Editing a minibinder against a DUF86 domain-containing protein

The target is the DUF86 domain-containing protein from Subtercola boreus.

Target sequence: MCSTPRDCAVNPEAREAERWERVDRTLEEVLDRLTQLEALGVRGRAQFDDESTLISLAAHSLLIQVGEAAKDLPEAFRSQHGQVSWKSLIGIRDRAAHLYNLIDWDVIFTTIVRDIPRDRAAVETIVRERGARPGI

Starting binder: RRRRRRLSPAERRARDRIFDALADYQRARLVGPSSPDDERELRRLARRLKAAIDDFLAEVEATLAAATDPDERADLEATLRFYRRNRRKL

In silico complex, binder last:
């Protein structure tokens, strides 16, 4: 909620700016998490499978974080940027966060190496384009 | 069709501490320690991660102790097994 309801109700420019700042912070978080996921995938399947590296735990945690951040974005924003697979990111987060006994590590690794780089590049483009448009 | 359990505020806070600790640990690990100072930092980050996992396990155990719903109990038990297994790798 805005720090004062009066400020939000009578100053729509300040309220709008806060909303877009939250979106941009969330996008930067998504980009950072996807970048970390991509880096884990690049290290290869052998390291992912090696329990002592904890890479699979990190990937699991990052997928939850990305999905939660994606869910926090306004639905209208997600609809306007369908080049990112928002529904897939949210869906895999739901499975990872709530179905620990059904984690399919093959699917997790495949997602990281096949799908995540595409979504990371798309989010990076969105972040760049928003930064290039002052006042948007 | 199975209902998804929501984390309590305490469980969520503890889980988020795992996420923070794990991110720091993995960043240091992926860069690779190149000095005795780096090795000491990596060990410190591992201890912080262990502590965060132990705190989360304690919260989940407390929730399990009070839970009566069989599906909820199964979810909590699976959560405990997952983090205990990973904890042992540290």
């Amino acid at each position: 909620m805005c720090s004062t309801p009066r400020d939000c109700a009578v100053n729509p420019e300040a309220r709008e700016a806060e909303r877009w700042e939250r979106v941009d912070r969330t996008l930067e978080e998504v980009l950072d998490r996807l970048t970390q996921l991509e880096a884990l995938g690049v290290r290869g399947r052998a390291q992912f499978d090696d329990e002592s590296t904890l890479i699979s735990l990190a990937a699991h945690s990052l997928l939850i974080q990305v999905g939660e951040a994606a869910k926090d974005l306004p639905e209208a924003f997600r609809s306007q940027h369908g080049q990112v697979s928002w529904k897939s990111l949210i869906g895999i987060r739901d499975r990872a966060a709530h179905l620990y006994n059904l984690i399919d590590w093959d699917v997790i690794f495949t997602t990281i190496v096949r799908d995540i780089p595409r979504d990371r590049a798309a989010v990076e483009t969105i972040v760049r384009e928003r930064g290039a448009r002052p006042g948007i | 069709r199975r209902r998804r359990r929501r984390l309590s505020p305490a469980e969520r806070r503890a889980r988020d501490r795992i996420f923070d600790a794990l991110a720091d640990y993995q960043r240091a690990r992926l860069v690779g320690p190149s000095s005795p100072d780096d090795e000491r930092e990596l060990r410190r980050l591992a201890r912080r991660l262990k502590a965060a996992i132990d705190d989360f396990l304690a919260e989940v155990e407390a929730t399990l102790a009070a839970a009566t719903d069989p599906d909820e109990r199964a979810d909590l038990e699976a959560t405990l097994r997952f983090y205990r297994r990973n904890r042992r790798k540290l």

All structures and outcomes described here come from computed predictions rather than measurements.

1. The first design combines F19Q, R29S, L49V and Y83M. In the starting binder, our current lead, Phe19 rests against target Ser61, Ile64 and Gln65, and Arg29 hydrogen-bonds to the target backbone at Ser52 and Thr53. Binder Leu49 grazes target Leu54, and Tyr83 meets target Tyr100. The predicted interface is far worse than the lead's. No reliable binding pose emerges, and the responsible edit cannot be identified.

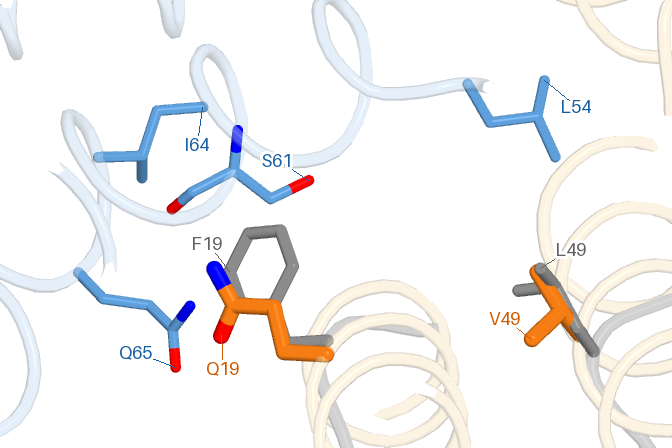
F19Q and L49V are overlaid on the lead's pose near target Leu54, Ser61, Ile64 and Gln65, with old side chains gray, new ones orange and target residues blue. Throughout, dashed lines are the polar contacts of just the one model drawn; a bond that most other predictions lack is treated as absent in the text.

2. R81T shortens an arginine in binder helix 3 that only brushes target Asn101. If we introduce it, predicted binding holds about steady. The threonine makes no lasting target contact, suggesting a peripheral position. The edit is not kept.

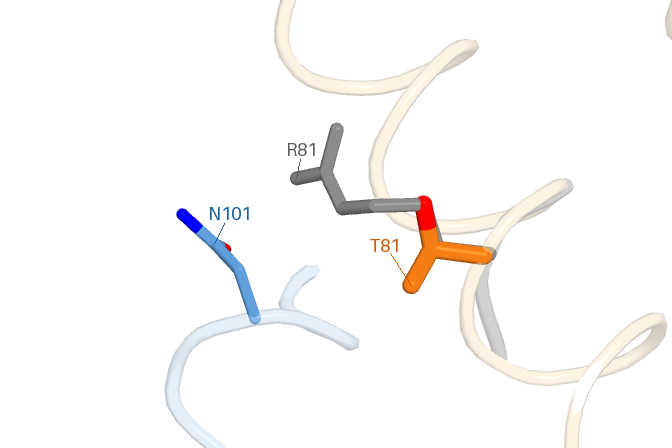
R81T is shown beside target Asn101.

3. This design carries F19I, L22S, L30F and L49F. Along binder helix 1, Phe19 covers the patch around target Ile64, Leu22 contacts target Leu57 and Ala58, and Leu30 meets target Arg43; Leu49 belongs to helix 2. Next to the current lead, the variant is predicted to bind far worse. Its placement is uncertain, possibly because helix 1 loses hydrophobic packing.

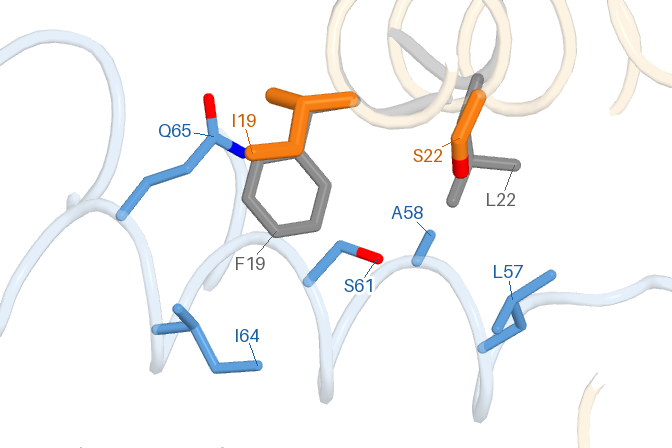
F19I and L22S are overlaid on the lead's pose near target Leu57, Ala58 and Ile64.

4. Y83V replaces the helix 3 ring lying against target Tyr100. In the modelled complex, the variant binds far less favorably than the lead and finds no convincing pose. A short, branched valine probably cannot reproduce the contact between two aromatic rings.

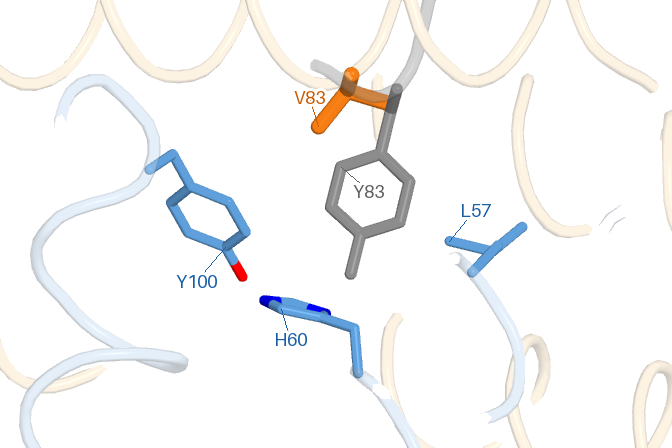
Y83V is overlaid on the lead's pose near target Leu57, His60 and Tyr100.

5. Next come R4P, L22A, Y83W and L90P. In the binder's terminal loops, Arg4 forms a salt bridge with target Asp94 and touches His98, while Leu90 meets target Leu54. Binder Leu22 and Tyr83 face target Leu57 and Tyr100, respectively. The variant is predicted to bind far worse, with no dependable pose. Proline's backbone constraints or the altered side-chain sizes could be responsible.

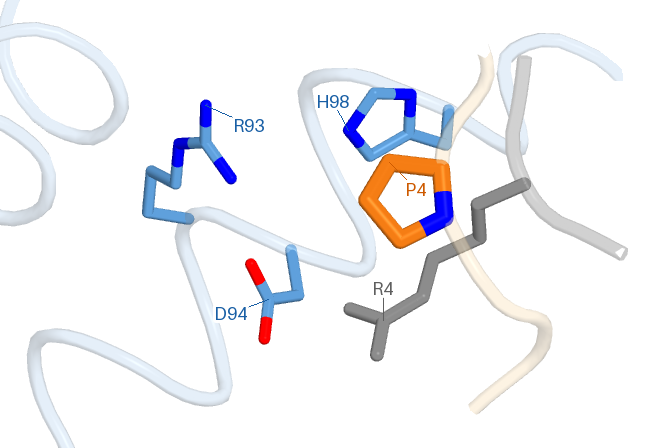
R4P is overlaid on the lead's pose near target Arg93, Asp94 and His98.

6. T79E, R85A, N86A and K89I all alter helix 3. Binder Thr79 contacts target Tyr100, Arg85 grazes target Glu51, Asn86 meets target Leu57, and Lys89 lies against target Glu51 and Leu54. The computed interface is far poorer than the lead's, and its geometry is unclear. Removing positive charges near the target's glutamate may contribute.

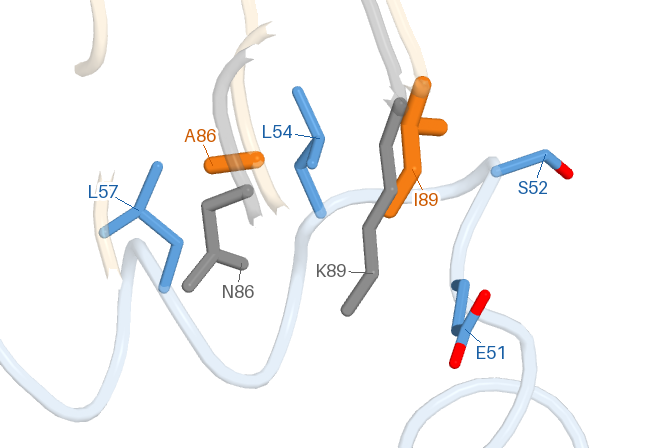
K89I and N86A are shown with target Glu51, Ser52, Leu54 and Leu57.

7. This design combines R12Q, L22M, F82L and K89Q. Binder Arg12 pairs with target Glu68, Leu22 meets target Ala58, and Lys89 touches target Glu51. Binder Phe82 nestles among target Leu57, His60, Tyr100, Ile103 and Trp105. With these edits, we expect far looser binding. No credible pose results. Leucine may underfill that aromatic pocket, although F82L is not isolated here.

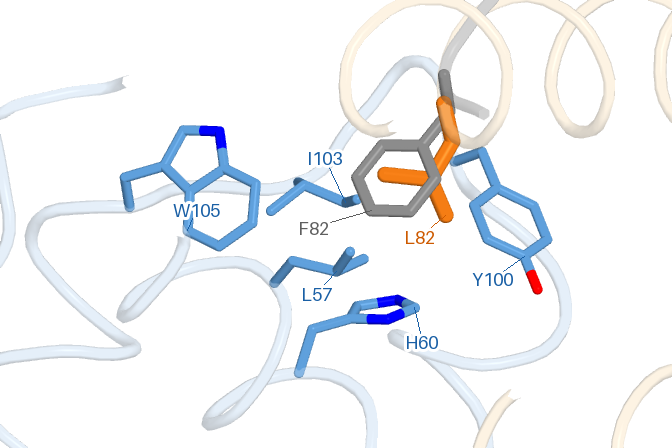
F82L is overlaid on the lead's pose among target Leu57, His60, Tyr100, Ile103 and Trp105.

8. L22M alone changes the leucine facing target Leu57 and Ala58. Compared with the current lead, the variant is predicted to bind far worse and cannot be placed reliably. The longer methionine may fit poorly here, and this edit could by itself account for the result of design 7.

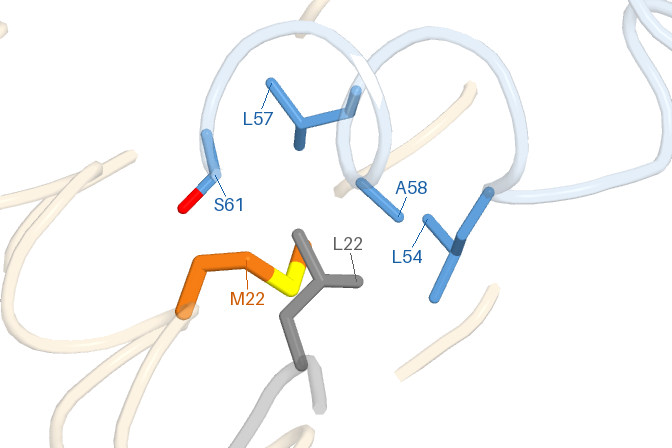
L22M is shown with target Leu54, Leu57, Ala58 and Ser61.

9. The edits are Q26Y, R29I, A52E and T79D. Binder Gln26 and Arg29 hydrogen-bond to the target backbone between Ser52 and Leu54. Binder Ala52 has no regular partner, and Thr79 meets target Tyr100. In the computed complex, binding is far less favorable and the pose uncertain. Lost hydrogen bonds, or a charge beside the target's tyrosine, are plausible causes.

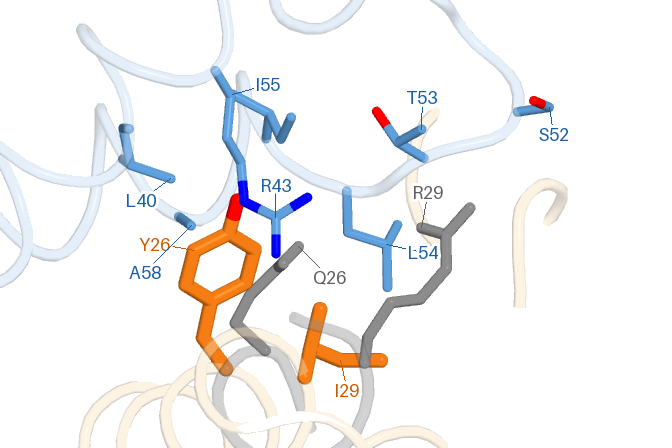
Q26Y and R29I are shown with target Ser52, Thr53, Leu54 and Ala58.

10. F19I changes only the ring spanning target Ser61, Ile64 and Gln65. The variant is predicted to bind far worse, without a trustworthy pose. Since isoleucine is also hydrophobic, the ring's breadth and reach probably matter. The starting binder remains the lead.

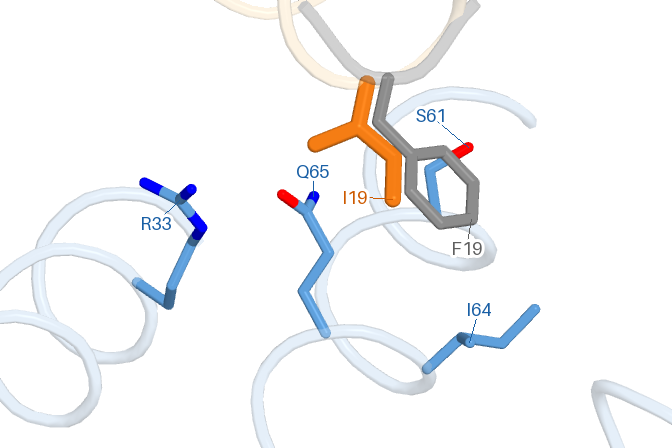
F19I is overlaid on the lead's pose near target Ser61, Ile64 and Gln65.

11. R4F replaces the loop arginine that pairs with target Asp94 and touches His98. The predicted interface is better than the lead's. Phe4 loses the salt bridge but lies against both residues and adds target Leu99. Nonpolar packing apparently outweighs the ion pair, and R4F is carried forward.

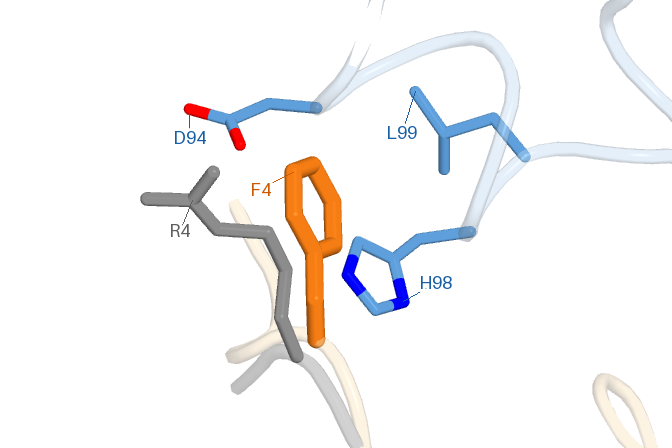
R4F is shown with target Asp94, His98 and Leu99.

12. L22V shortens the side chain against target Leu57 and Ala58. If we introduce it, predicted binding tightens, so the edit is kept. Val22 retains both contacts. Binder Asp75 gains a hydrogen bond to the backbone of target Tyr100, Tyr83 reaches target Leu57, and Asn86 reaches target Leu54, although Phe82 loses target Ile103. A compact hydrophobic residue may let helix 3 settle more favorably.

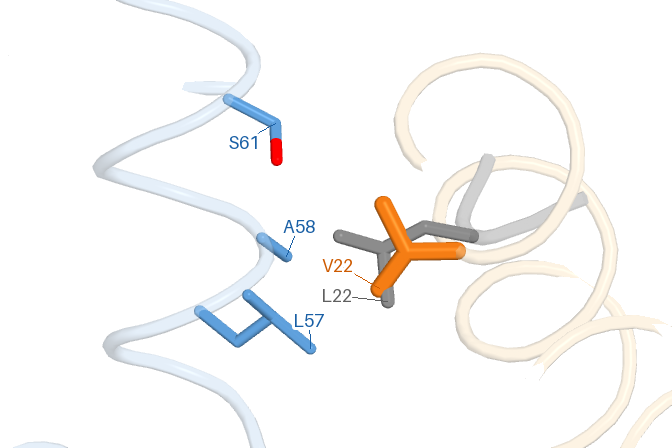
L22V is shown with target Leu57, Ala58 and Ser61.

13. R15Q neutralizes a helix 1 arginine that forms a salt bridge with target Glu68 while lying near positively charged Arg93. Next to the current lead, the variant is predicted to bind far worse. Gln15 merely skims target Ile64 and Tyr100. The salt bridge seems worth more than any relief from repulsion.

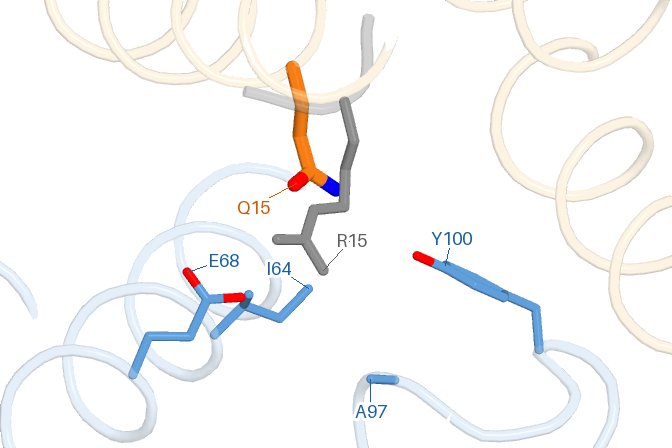
R15Q is shown with target Ile64, Glu68, Ala97 and Tyr100.

14. This design combines F4M, F19Y, Y83H and K89A. Binder Phe4 contacts target Asp94, His98 and Leu99, and Phe19 covers the target's Ile64 patch. Binder Tyr83 touches target Leu57 and hydrogen-bonds to Tyr100, while Lys89 meets target Glu51 and Ser52. In the modelled complex, the variant binds less favorably than the lead. Tyr19 preserves its contacts and Ala89 meets target Leu54, but Met4 retains only target His98, and His83 scarcely reaches its partners. Thinner packing at positions 4 and 83 may explain the decline.

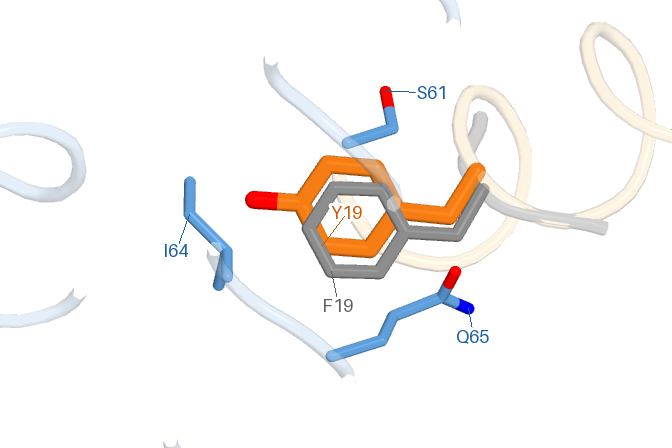
F19Y is shown with target Ser61, Ile64 and Gln65.

15. F4R restores arginine where the ring contacts target Asp94, His98 and Leu99. The variant is predicted to bind worse. Arg4 now sits near the like charge of target Arg93 without recovering its salt bridge, supporting the inference that phenylalanine suits this patch better.

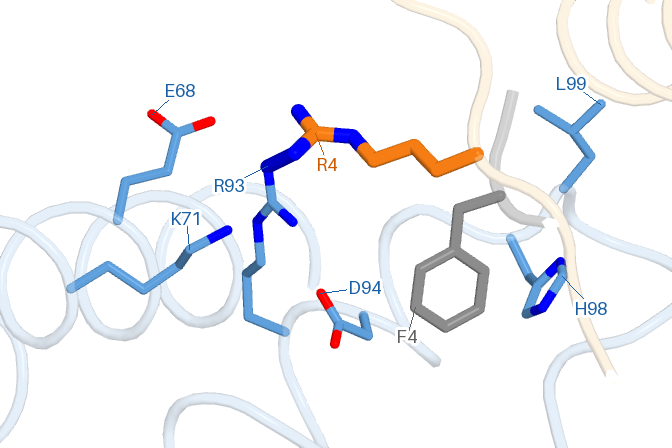
F4R is shown with target Arg93, Asp94, His98 and Leu99.

16. The edits are F4K, R15K, I53L and T79W. Binder Phe4 covers the target's His98 patch, Arg15 pairs with target Glu68, Ile53 grazes target Leu57, and Thr79 touches target Tyr100. The predicted interface is far worse than the lead's, with no settled pose. Lys4 may share arginine's drawbacks, but the other edits could also contribute.

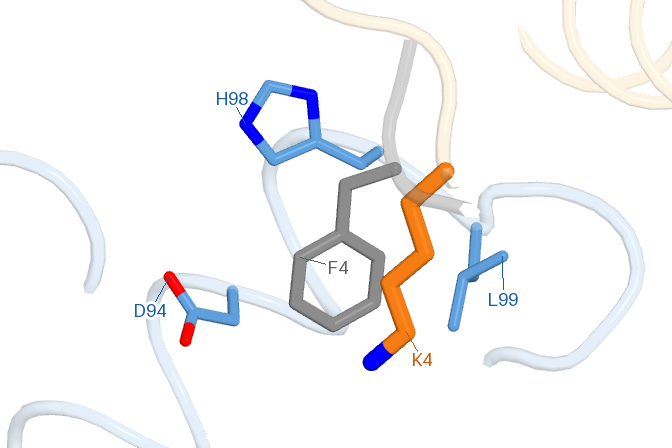
F4K is overlaid on the lead's pose near target Asp94, His98 and Leu99.

17. This design carries D16N, D37E, F56Y and T79I. Binder Asp16 lies near the like charge of target Glu68, and Thr79 meets target Tyr100; Asp37 and Phe56, in binder helix 2, make no persistent target contact. With these edits, predicted binding tightens, and all four are kept. Ile79 stays against target Tyr100, while the other three have no steady target partner. Binder Phe82 regains target Ile103, and binder Asp75 loses its hydrogen bond. Reduced repulsion and a more hydrophobic contact are plausible reasons, but neither is isolated.

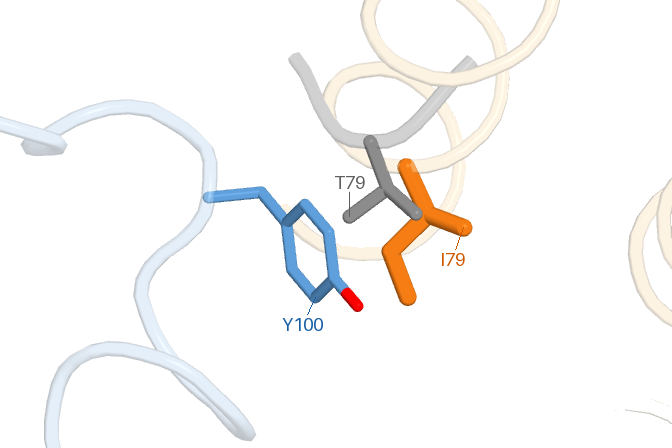
T79I is shown beside target Tyr100.

18. Q26V replaces a helix 1 glutamine that hydrogen-bonds to the backbone of target Thr53 and Leu54 and touches Ile55 and Ala58. Next to the current lead, the variant is predicted to bind about equally well. Val26 rests on target Leu54 and Ala58, and binder Arg27 gains a hydrogen bond to target Gln36, perhaps offsetting the lost bonds. The edit is not kept.

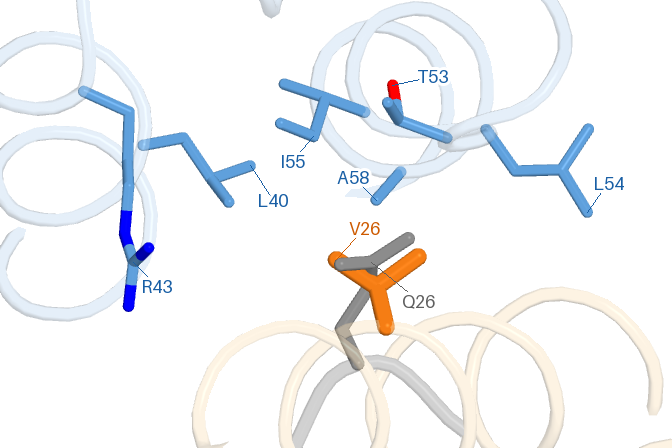
Q26V is shown with target Thr53, Leu54, Ile55 and Ala58.

Design 17 is the best overall, carrying R4F, D16N, L22V, D37E, F56Y and T79I. Its interface is modelled with confidence, and it is predicted to bind far better than the starting binder.

Final binder: RRRFRRLSPAERRARNRIFDAVADYQRARLVGPSSPEDERELRRLARRLKAAIDDYLAEVEATLAAATDPDERADLEAILRFYRRNRRKL

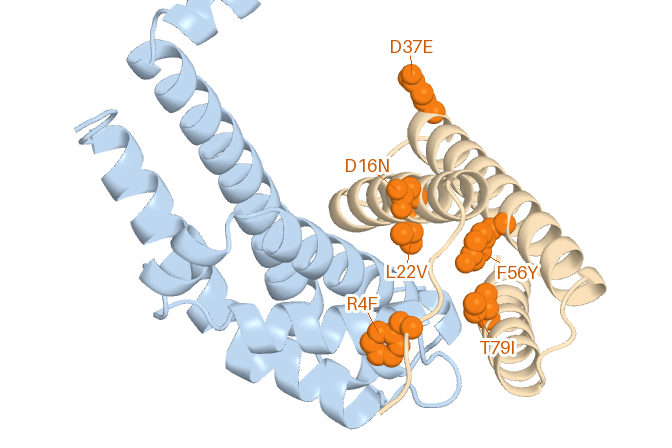
The final complex shows the target in pale blue and the binder in pale orange, with side chains that differ from the start as orange spheres.

For this target, the predictions favor well-fitted nonpolar side chains on binder helices 1 and 3, together with Phe4 in the loop against target His98 and Leu99. Single edits support an aromatic ring at position 19 over target Ile64, compact Val22 against target Leu57 and Ala58, Tyr83 beside target Tyr100, and Arg15 paired with target Glu68. The case for Phe82 in its aromatic pocket, hydrophobic Ile79 and neutral Asn16 rests only on contacts and combined edits. Position 26 accepts glutamine or valine, and position 81 tolerates threonine.

The predictions disfavor arginine at binder position 4, glutamine at 15, isoleucine at 19, methionine at 22 and valine at 83. The last three are all hydrophobic, which suggests that a side chain must match the shape of its patch as well as its chemistry.